# Designing a minibinder against an Amycolatopsis DUF3558 protein

The target is a DUF3558 domain-containing protein from Amycolatopsis.

Target sequence: MNRRRILPMIATALCGALATTGCTTATAGTPGPASGLSPGTDVFAGMNACRVLDQLLTGQGFNPGENKSARNECTANKSRYGAYSLALDPVQGLAAFRENNPGAAQIRINDRPGLYIYDTGFQLCALAIEITEQSRVLVIASMINSPQDQTCHNAKSLAERLEPSLPTPP

Starting minibinder: NKRRKKMKRLRKALKKQLKKAKKAIKKKKKKAKKKGKKGKSEDEVDDLEDQLQFLQAHVEMLMDQGDEPDVENLLLKIAKLAAA

The predicted pose of the binder on its target:
Amino acid sequence: MNRRRILPMIATALCGALATTGCTTATAGTPGPASGLSPGTDVFAGMNACRVLDQLLTGQGFNPGENKSARNECTANKSRYGAYSLALDPVQGLAAFRENNPGAAQIRINDRPGLYIYDTGFQLCALAIEITEQSRVLVIASMINSPQDQTCHNAKSLAERLEPSLPTPP
Amino acid sequence: NKRRKKMKRLRKALKKQLKKAKKAIKKKKKKAKKKGKKGKSEDEVDDLEDQLQFLQAHVEMLMDQGDEPDVENLLLKIAKLAAA
Repeated sequence: MNRRRILPMIATALCGALATTGCTTATAGTPGPASGLSPGTDVFAGMNACRVLDQLLTGQGFNPGENKSARNECTANKSRYGAYSLALDPVQGLAAFRENNPGAAQIRINDRPGLYIYDTGFQLCALAIEITEQSRVLVIASMINSPQDQTCHNAKSLAERLEPSLPTPP
Repeated sequence: NKRRKKMKRLRKALKKQLKKAKKAIKKKKKKAKKKGKKGKSEDEVDDLEDQLQFLQAHVEMLMDQGDEPDVENLLLKIAKLAAA
């Protein structure tokens, strides 16, 4: 298994690479880290909000999700229908959501505690799902020409479909 | 506390700018329908409405996370949509 420092070229490393390659163990095609949550610090390690959101919206005519910040978040829209946003927040729990949204109502998403509120100024529904006391998932629905009840129903429905894939607290 | 007050002012400014953008887009939709056959004009207005809907969802998420610099950038983008 000698790598030849001088002779190139054949590149591609098929060989020495036997041990390698893992191929590219870094291949993005692998679903996130198997089962194990990273110990301790980020409950969403190995999860990407755009990948999750695009998967939830597959086949429904949404444009690919976009992340426009440094946080683990994503927004996707469907022409003439509306938009969804998803944030995987490892440092803010439901208490922070309630502090920012004092009128938020309690809800359960499957068996997880959650909060939601309709913002009349932005005409959208924001819904948070608890992961730990210090982490949450935020789902936002913003629908074109839909009333408040339908908009929050849409946020709840997406959250219910998302919930089975969310981390279990350690 | 100064940061919470600044974010409160930014939220108010964003809601005001969103109202302006929605109103401007409604006007453009009415004009596009009256012109009738300008499919491009209707498609362009629908694109603006879709962009606004995207920004609304994104703005609320950033406001909830407290990302002040990104919120100011979105305020500018919404103002540009209102002007288009």

Every structure and outcome here is a computational prediction, and none has been confirmed by experiment.

## The second helix and the loop after it

The first mutant combined E49Q, D64N and Q65N in the binder's second helix. E49 lay against the target's I144, D64 formed a salt bridge with its R136, and Q65 touched its R71. In the prediction, this variant looked like a better binder than the starting design and became the baseline, the best design so far. Q49 stayed on I144. N64 gave up the salt bridge, but both new asparagines made backbone hydrogen bonds to the target's Q92, and N65 also bonded to its E73. No single mutation can take the credit.

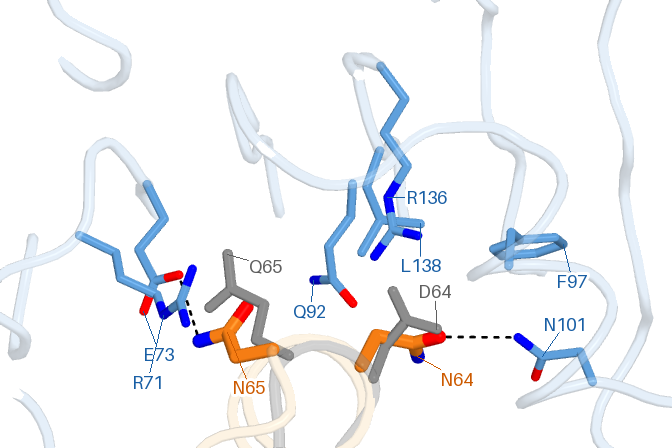
D64N and Q65N near the target's R71, E73, Q92 and R136, with old side chains in gray, new ones in orange and target residues in blue. Only one of the repeated predictions is pictured each time, with dashes for its possible hydrogen bonds; the text counts only contacts that most of the models share.

Next came E60F. The binder's E60 touched the target's L124 and I140, close to the negatively charged D119. With this mutation, binding was expected to increase, and F60 was carried forward. The ring kept those neighbors and reached the target's F122 and A126. Removing an acid from a greasy patch beside another acid probably helped.

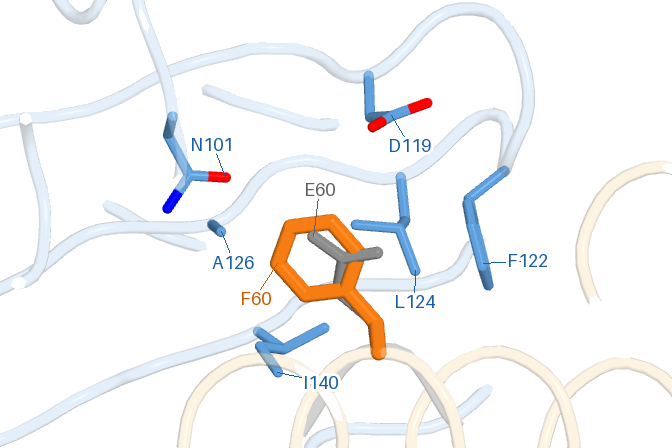
E60F among the target's D119, F122, L124, A126 and I140.

N64R replaced an asparagine that hydrogen-bonded to the target's Q92, N101 and R136. The result was a large predicted loss of affinity. Arginine kept the bonds to N101 and R136 but lost the one to Q92. A long, positive side chain may fit poorly beside R136, where the smaller aspartate and asparagine had been accommodated.

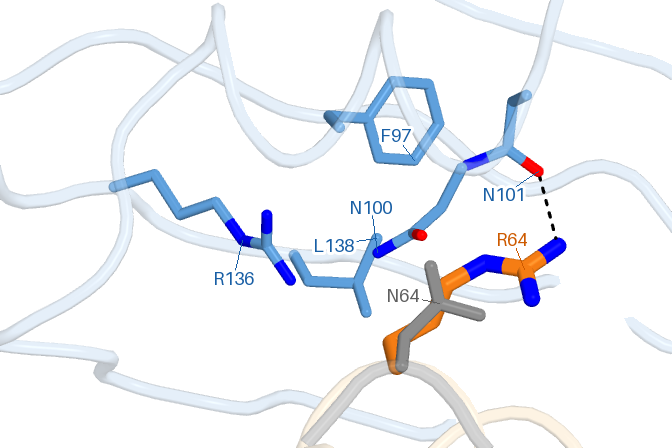
N64R beside the target's N100, N101, R136 and L138.

G66L changed a binder loop residue that only grazed the target's Q92. It was predicted to reduce affinity relative to the baseline. Leucine settled against Q92, but the binder's N65 lost its backbone hydrogen bond to the target's R71. Glycine may allow a turn at the helix end that leucine resists.

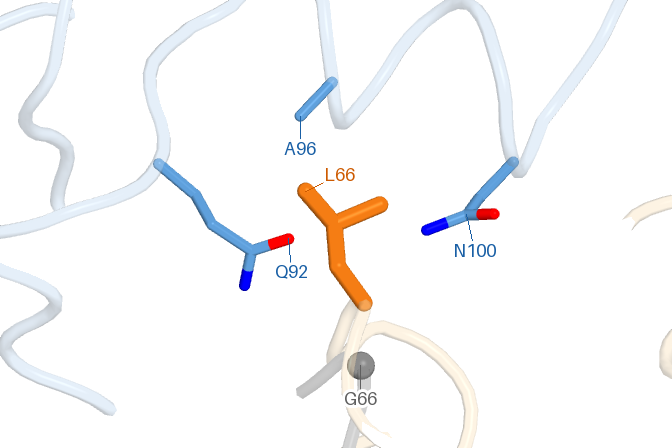
G66L near the target's Q92, A96 and N100.

D46R reversed the charge of a binder residue that formed a salt bridge with the target's R80. The modelled variant looked like a far worse binder than the baseline. R46 still lay against R80, and the binder's D43 also lost its salt bridge to that arginine. Repulsion replacing attraction is the likely cause.

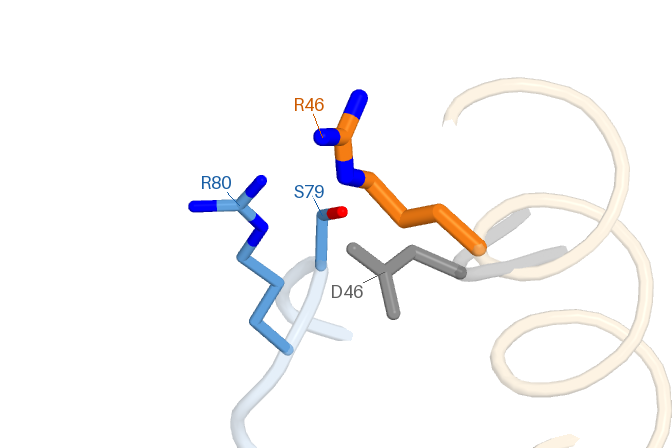
D46R next to the target's S79 and R80.

## The surface around the target's F122

F60L shrank the binder side chain spanning the target's D119, F122, L124, A126 and I140. Binding was expected to decrease. Leucine kept F122, L124 and I140 but fell short of the other two, which suggests that being hydrophobic was not enough to match the ring.

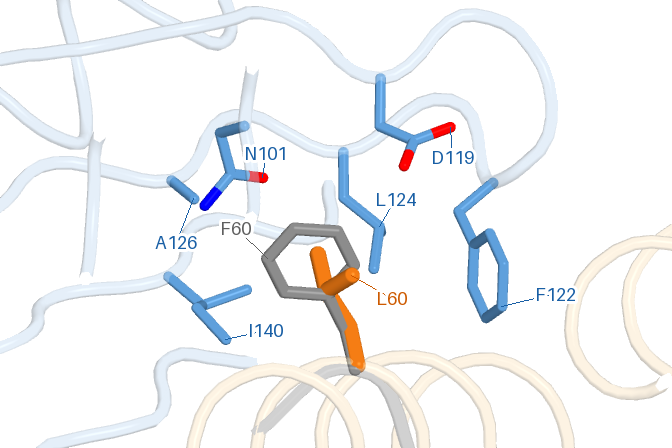
F60L facing the target's F122, L124, A126 and I140.

Another mutant joined F60Q with R11E and K22R in the binder's first helix. F60 covered the same patch, R11 brushed the target's N100, and K22 hydrogen-bonded to its G121 and Q123. Predicted affinity came out about even, and the baseline stayed. Q60 touched the same residues leucine had, E11 met F122 but sat near the like-charged D119, and R22 kept the G121 bond. New hydrogen bonds from the binder's Q53 and Q56 to the target's backbone may have compensated. In this combination, at least, the ring was dispensable.

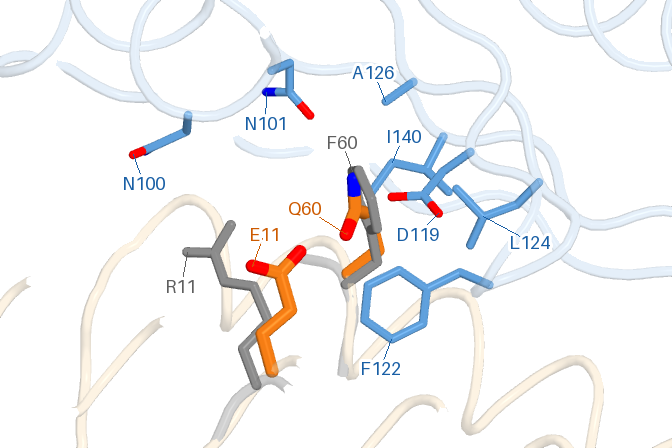
F60Q and R11E around the target's D119, F122, L124 and I140.

## The target's strands

M61H and M63F were tried together. The binder's M61 rested on the target's E73, S85, A87 and I140, while M63 hardly reached its N100. The pair was predicted to enhance affinity and joined the baseline. H61 kept methionine's other neighbors and hydrogen-bonded to S85, whereas F63 remained marginal. Histidine plausibly suits this partly polar surface, although neither mutation was tested alone.

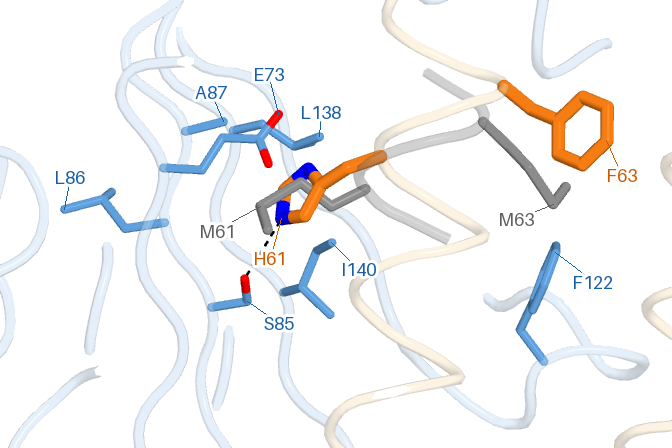
M61H and M63F with the target's E73, S85, A87, F122 and I140.

## The first helix

L18F enlarged a binder residue resting on the target's F122. In the model, it looked like neither a better nor a worse binder, so leucine stayed. The new ring also met F122 but found no further partner, apparently leaving its extra bulk unused.

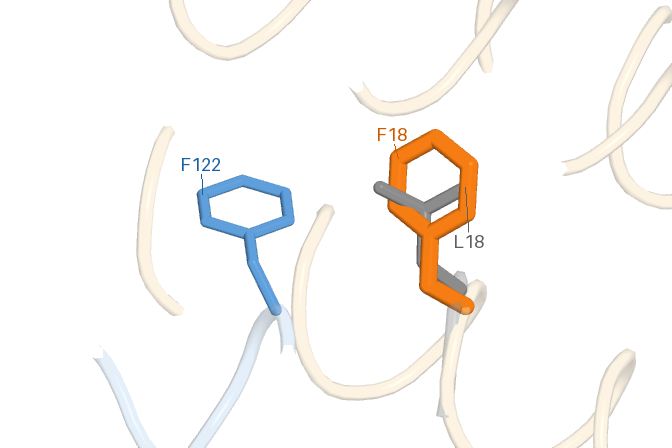
L18F against the target's F122.

K15M replaced a binder lysine that formed a salt bridge with the target's D119 and leaned on its G121 and F122. Binding was expected to stay level, and the mutation was not kept. Methionine preserved the G121 and F122 contacts, so lysine's carbon chain may matter more here than its positive tip.

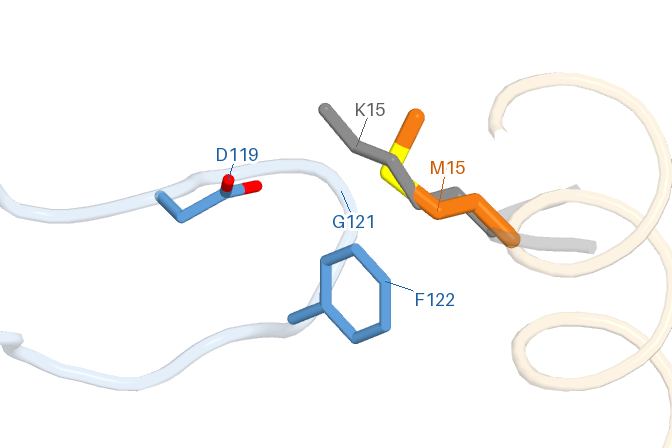
K15M beside the target's D119, G121 and F122.

## Along the second helix

D50S, F60L and H61Y came as a set. The binder's D50 hydrogen-bonded to the target's N77 and S79, F60 covered the patch around its L124, and H61 bonded to its S85. The predicted loss of affinity was large, and the mutant could not be placed reliably on the target. F60L had already been unfavorable alone, but without trustworthy contacts the blame cannot be divided.

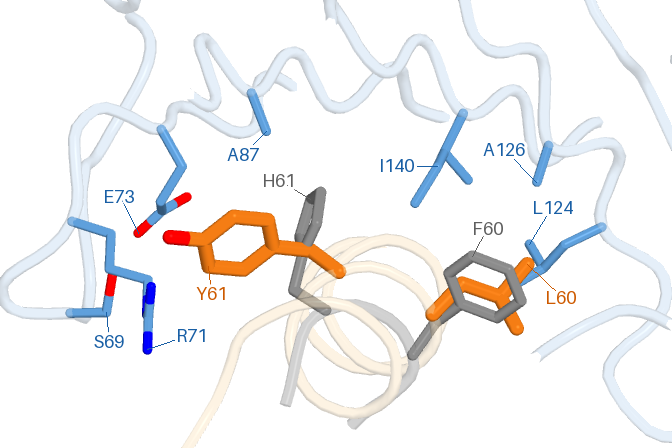
F60L and H61Y with the target's E73, A87, L124 and I140.

The next mutant carried Q49N, F54M and N65M. The binder's Q49 touched the target's I144, F54 lay across its E66, T75 and N77, and N65 touched R71 and hydrogen-bonded to E73. Together they were predicted to reduce affinity. The shorter N49 nearly lost I144, M54 kept the ring's neighbors, and M65 reached the target's D89 but gave up the E73 bond. Either loss could have contributed.

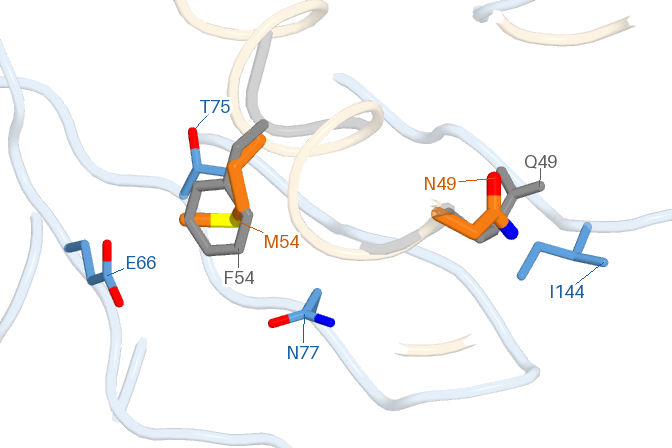
F54M and Q49N near the target's E66, T75, N77 and I144.

K15L, Q53V and F60E followed. The binder's K15 paired with the target's D119, Q53 hydrogen-bonded to both the side chain and backbone of its S142, and F60 sat on the hydrophobic patch. This variant looked like a far worse binder in the prediction. L15 lost the salt bridge, V53 touched S142 without bonding, and E60 held only I140 while returning a negative charge to D119's vicinity. Given the earlier E60F result, glutamate probably explains part of the drop.

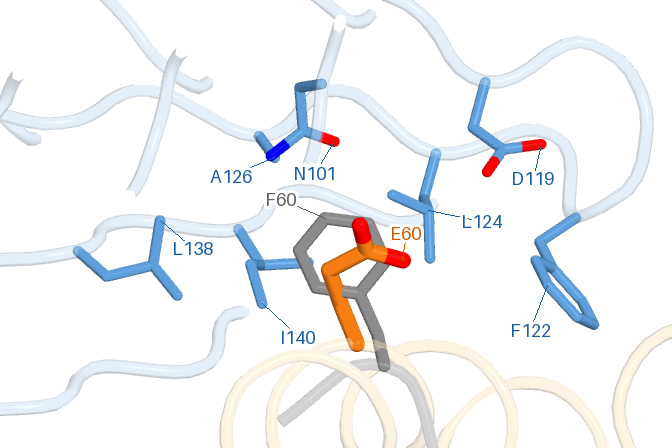
F60E near the target's D119, F122, L124 and I140.

D46S, V59A and N65S shortened binder side chains that respectively paired with the target's R80, touched its F122 and hydrogen-bonded to its E73. Binding was expected to decrease. S46 and A59 still reached their partners, and S65 made a backbone bond to the target's Q92. However, the R80 salt bridge and the E73 bond were gone, and both are plausible causes.

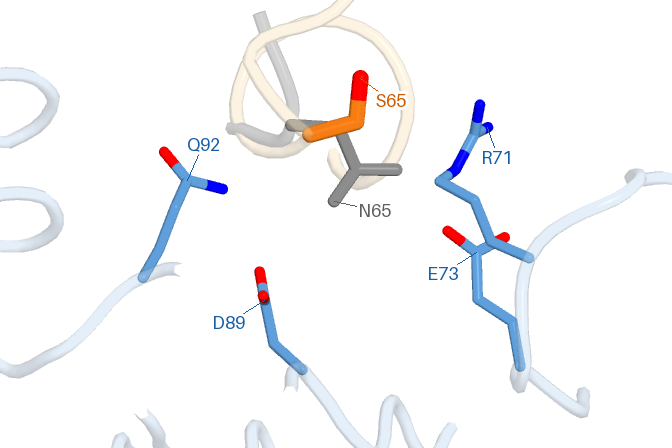
N65S among the target's R71, E73, D89 and Q92.

A57I enlarged a binder residue that made only glancing contact with the target's T75 and S85. It brought a predicted gain in affinity and entered the baseline. Isoleucine nestled against the target's T75 and I140, probably filling space that alanine had left open over the strands.

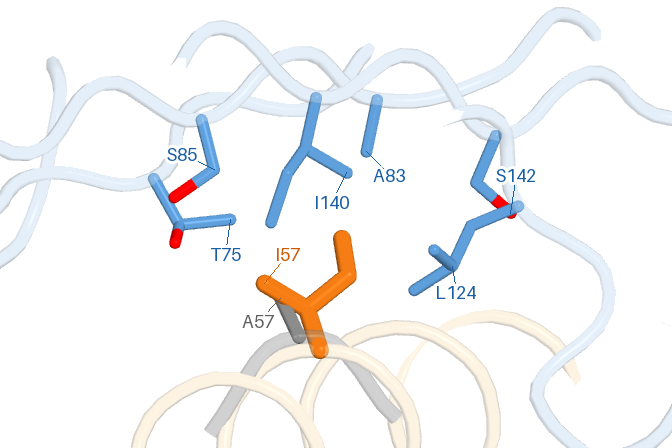
A57I facing the target's T75, S85 and I140.

## Around the target's N100 and D119

R11Q was paired with S41T. The binder's R11 hydrogen-bonded to the backbone of the target's N100 and touched its F122, while S41, in a loop, had no consistent partner. The pair was predicted to preserve affinity and was not adopted. Q11 kept only F122 and T41 stayed clear of the target, suggesting that the N100 bond contributed little.

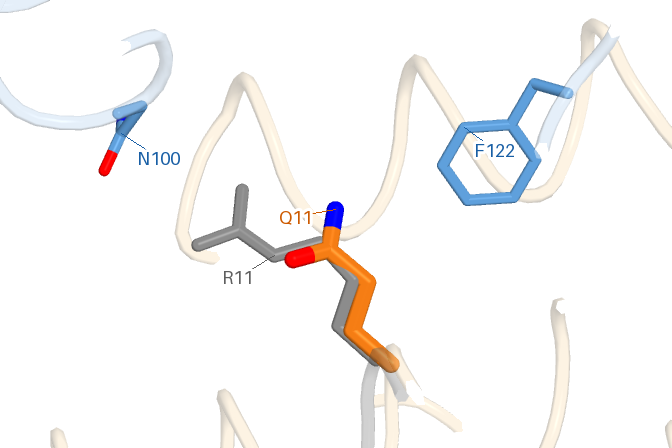
R11Q near the target's N100 and F122.

R11K, K15E and D50P were combined. The binder's R11 met the target's N100 and F122, K15 paired with its D119, and D50 hydrogen-bonded to its N77 and S79. The modelled variant looked like a worse binder than the baseline. K11 took over the salt bridge, but E15 put a like charge beside D119, and P50 lost both hydrogen bonds. Proline also tends to disrupt helices, so several explanations fit.

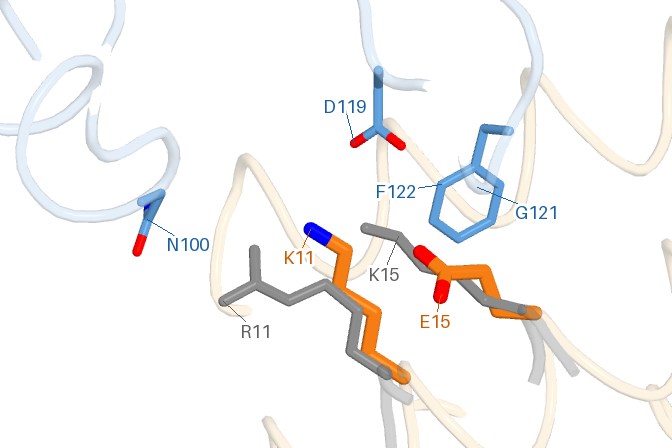
K15E and R11K around the target's N100, D119, G121 and F122.

## What this target wants

The best design carried E49Q, A57I, E60F, M61H, M63F, D64N and Q65N. It was predicted to bind far better than the start, with a confidently modelled interface.

Final sequence: NKRRKKMKRLRKALKKQLKKAKKAIKKKKKKAKKKGKKGKSEDEVDDLQDQLQFLQIHVFHLFNNGDEPDVENLLLKIAKLAAA

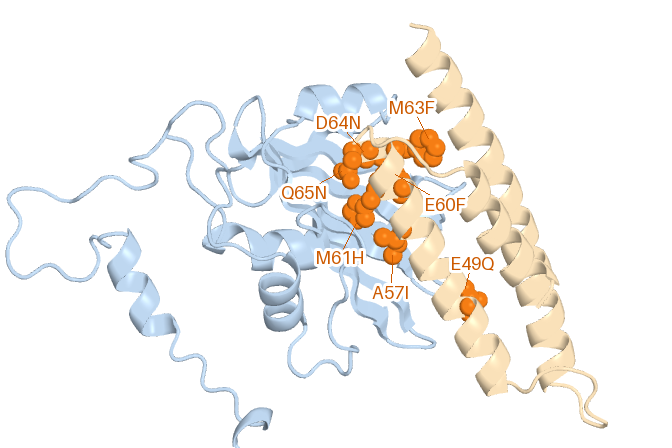
The whole final complex, with the target in pale blue, the binder in pale orange and side chains that differ from the start as orange spheres.

The predictions favor a second helix with a hydrophobic center: isoleucine at binder position 57 over the target's T75 and I140, and phenylalanine at 60 across its F122, L124 and A126. Glutamine at 60 held level only alongside other mutations.

Around that center, they favor matched polar groups, notably the binder's D46 opposite the target's R80. With evidence only from combined mutations, they also support the binder's D50 by the target's N77 and S79, Q53 by S142, H61 by S85, N64 by N101 and N65 by E73. The first helix appeared more forgiving, as substitutions at 11, 15 and 18 could keep contact with the target's F122 at no predicted cost.

The predictions argue against arginine at binder positions 46 or 64, glutamate or leucine at 60, and leucine in place of G66. Proline at 50 and glutamate at 15 are also suspect, though they were only tried together.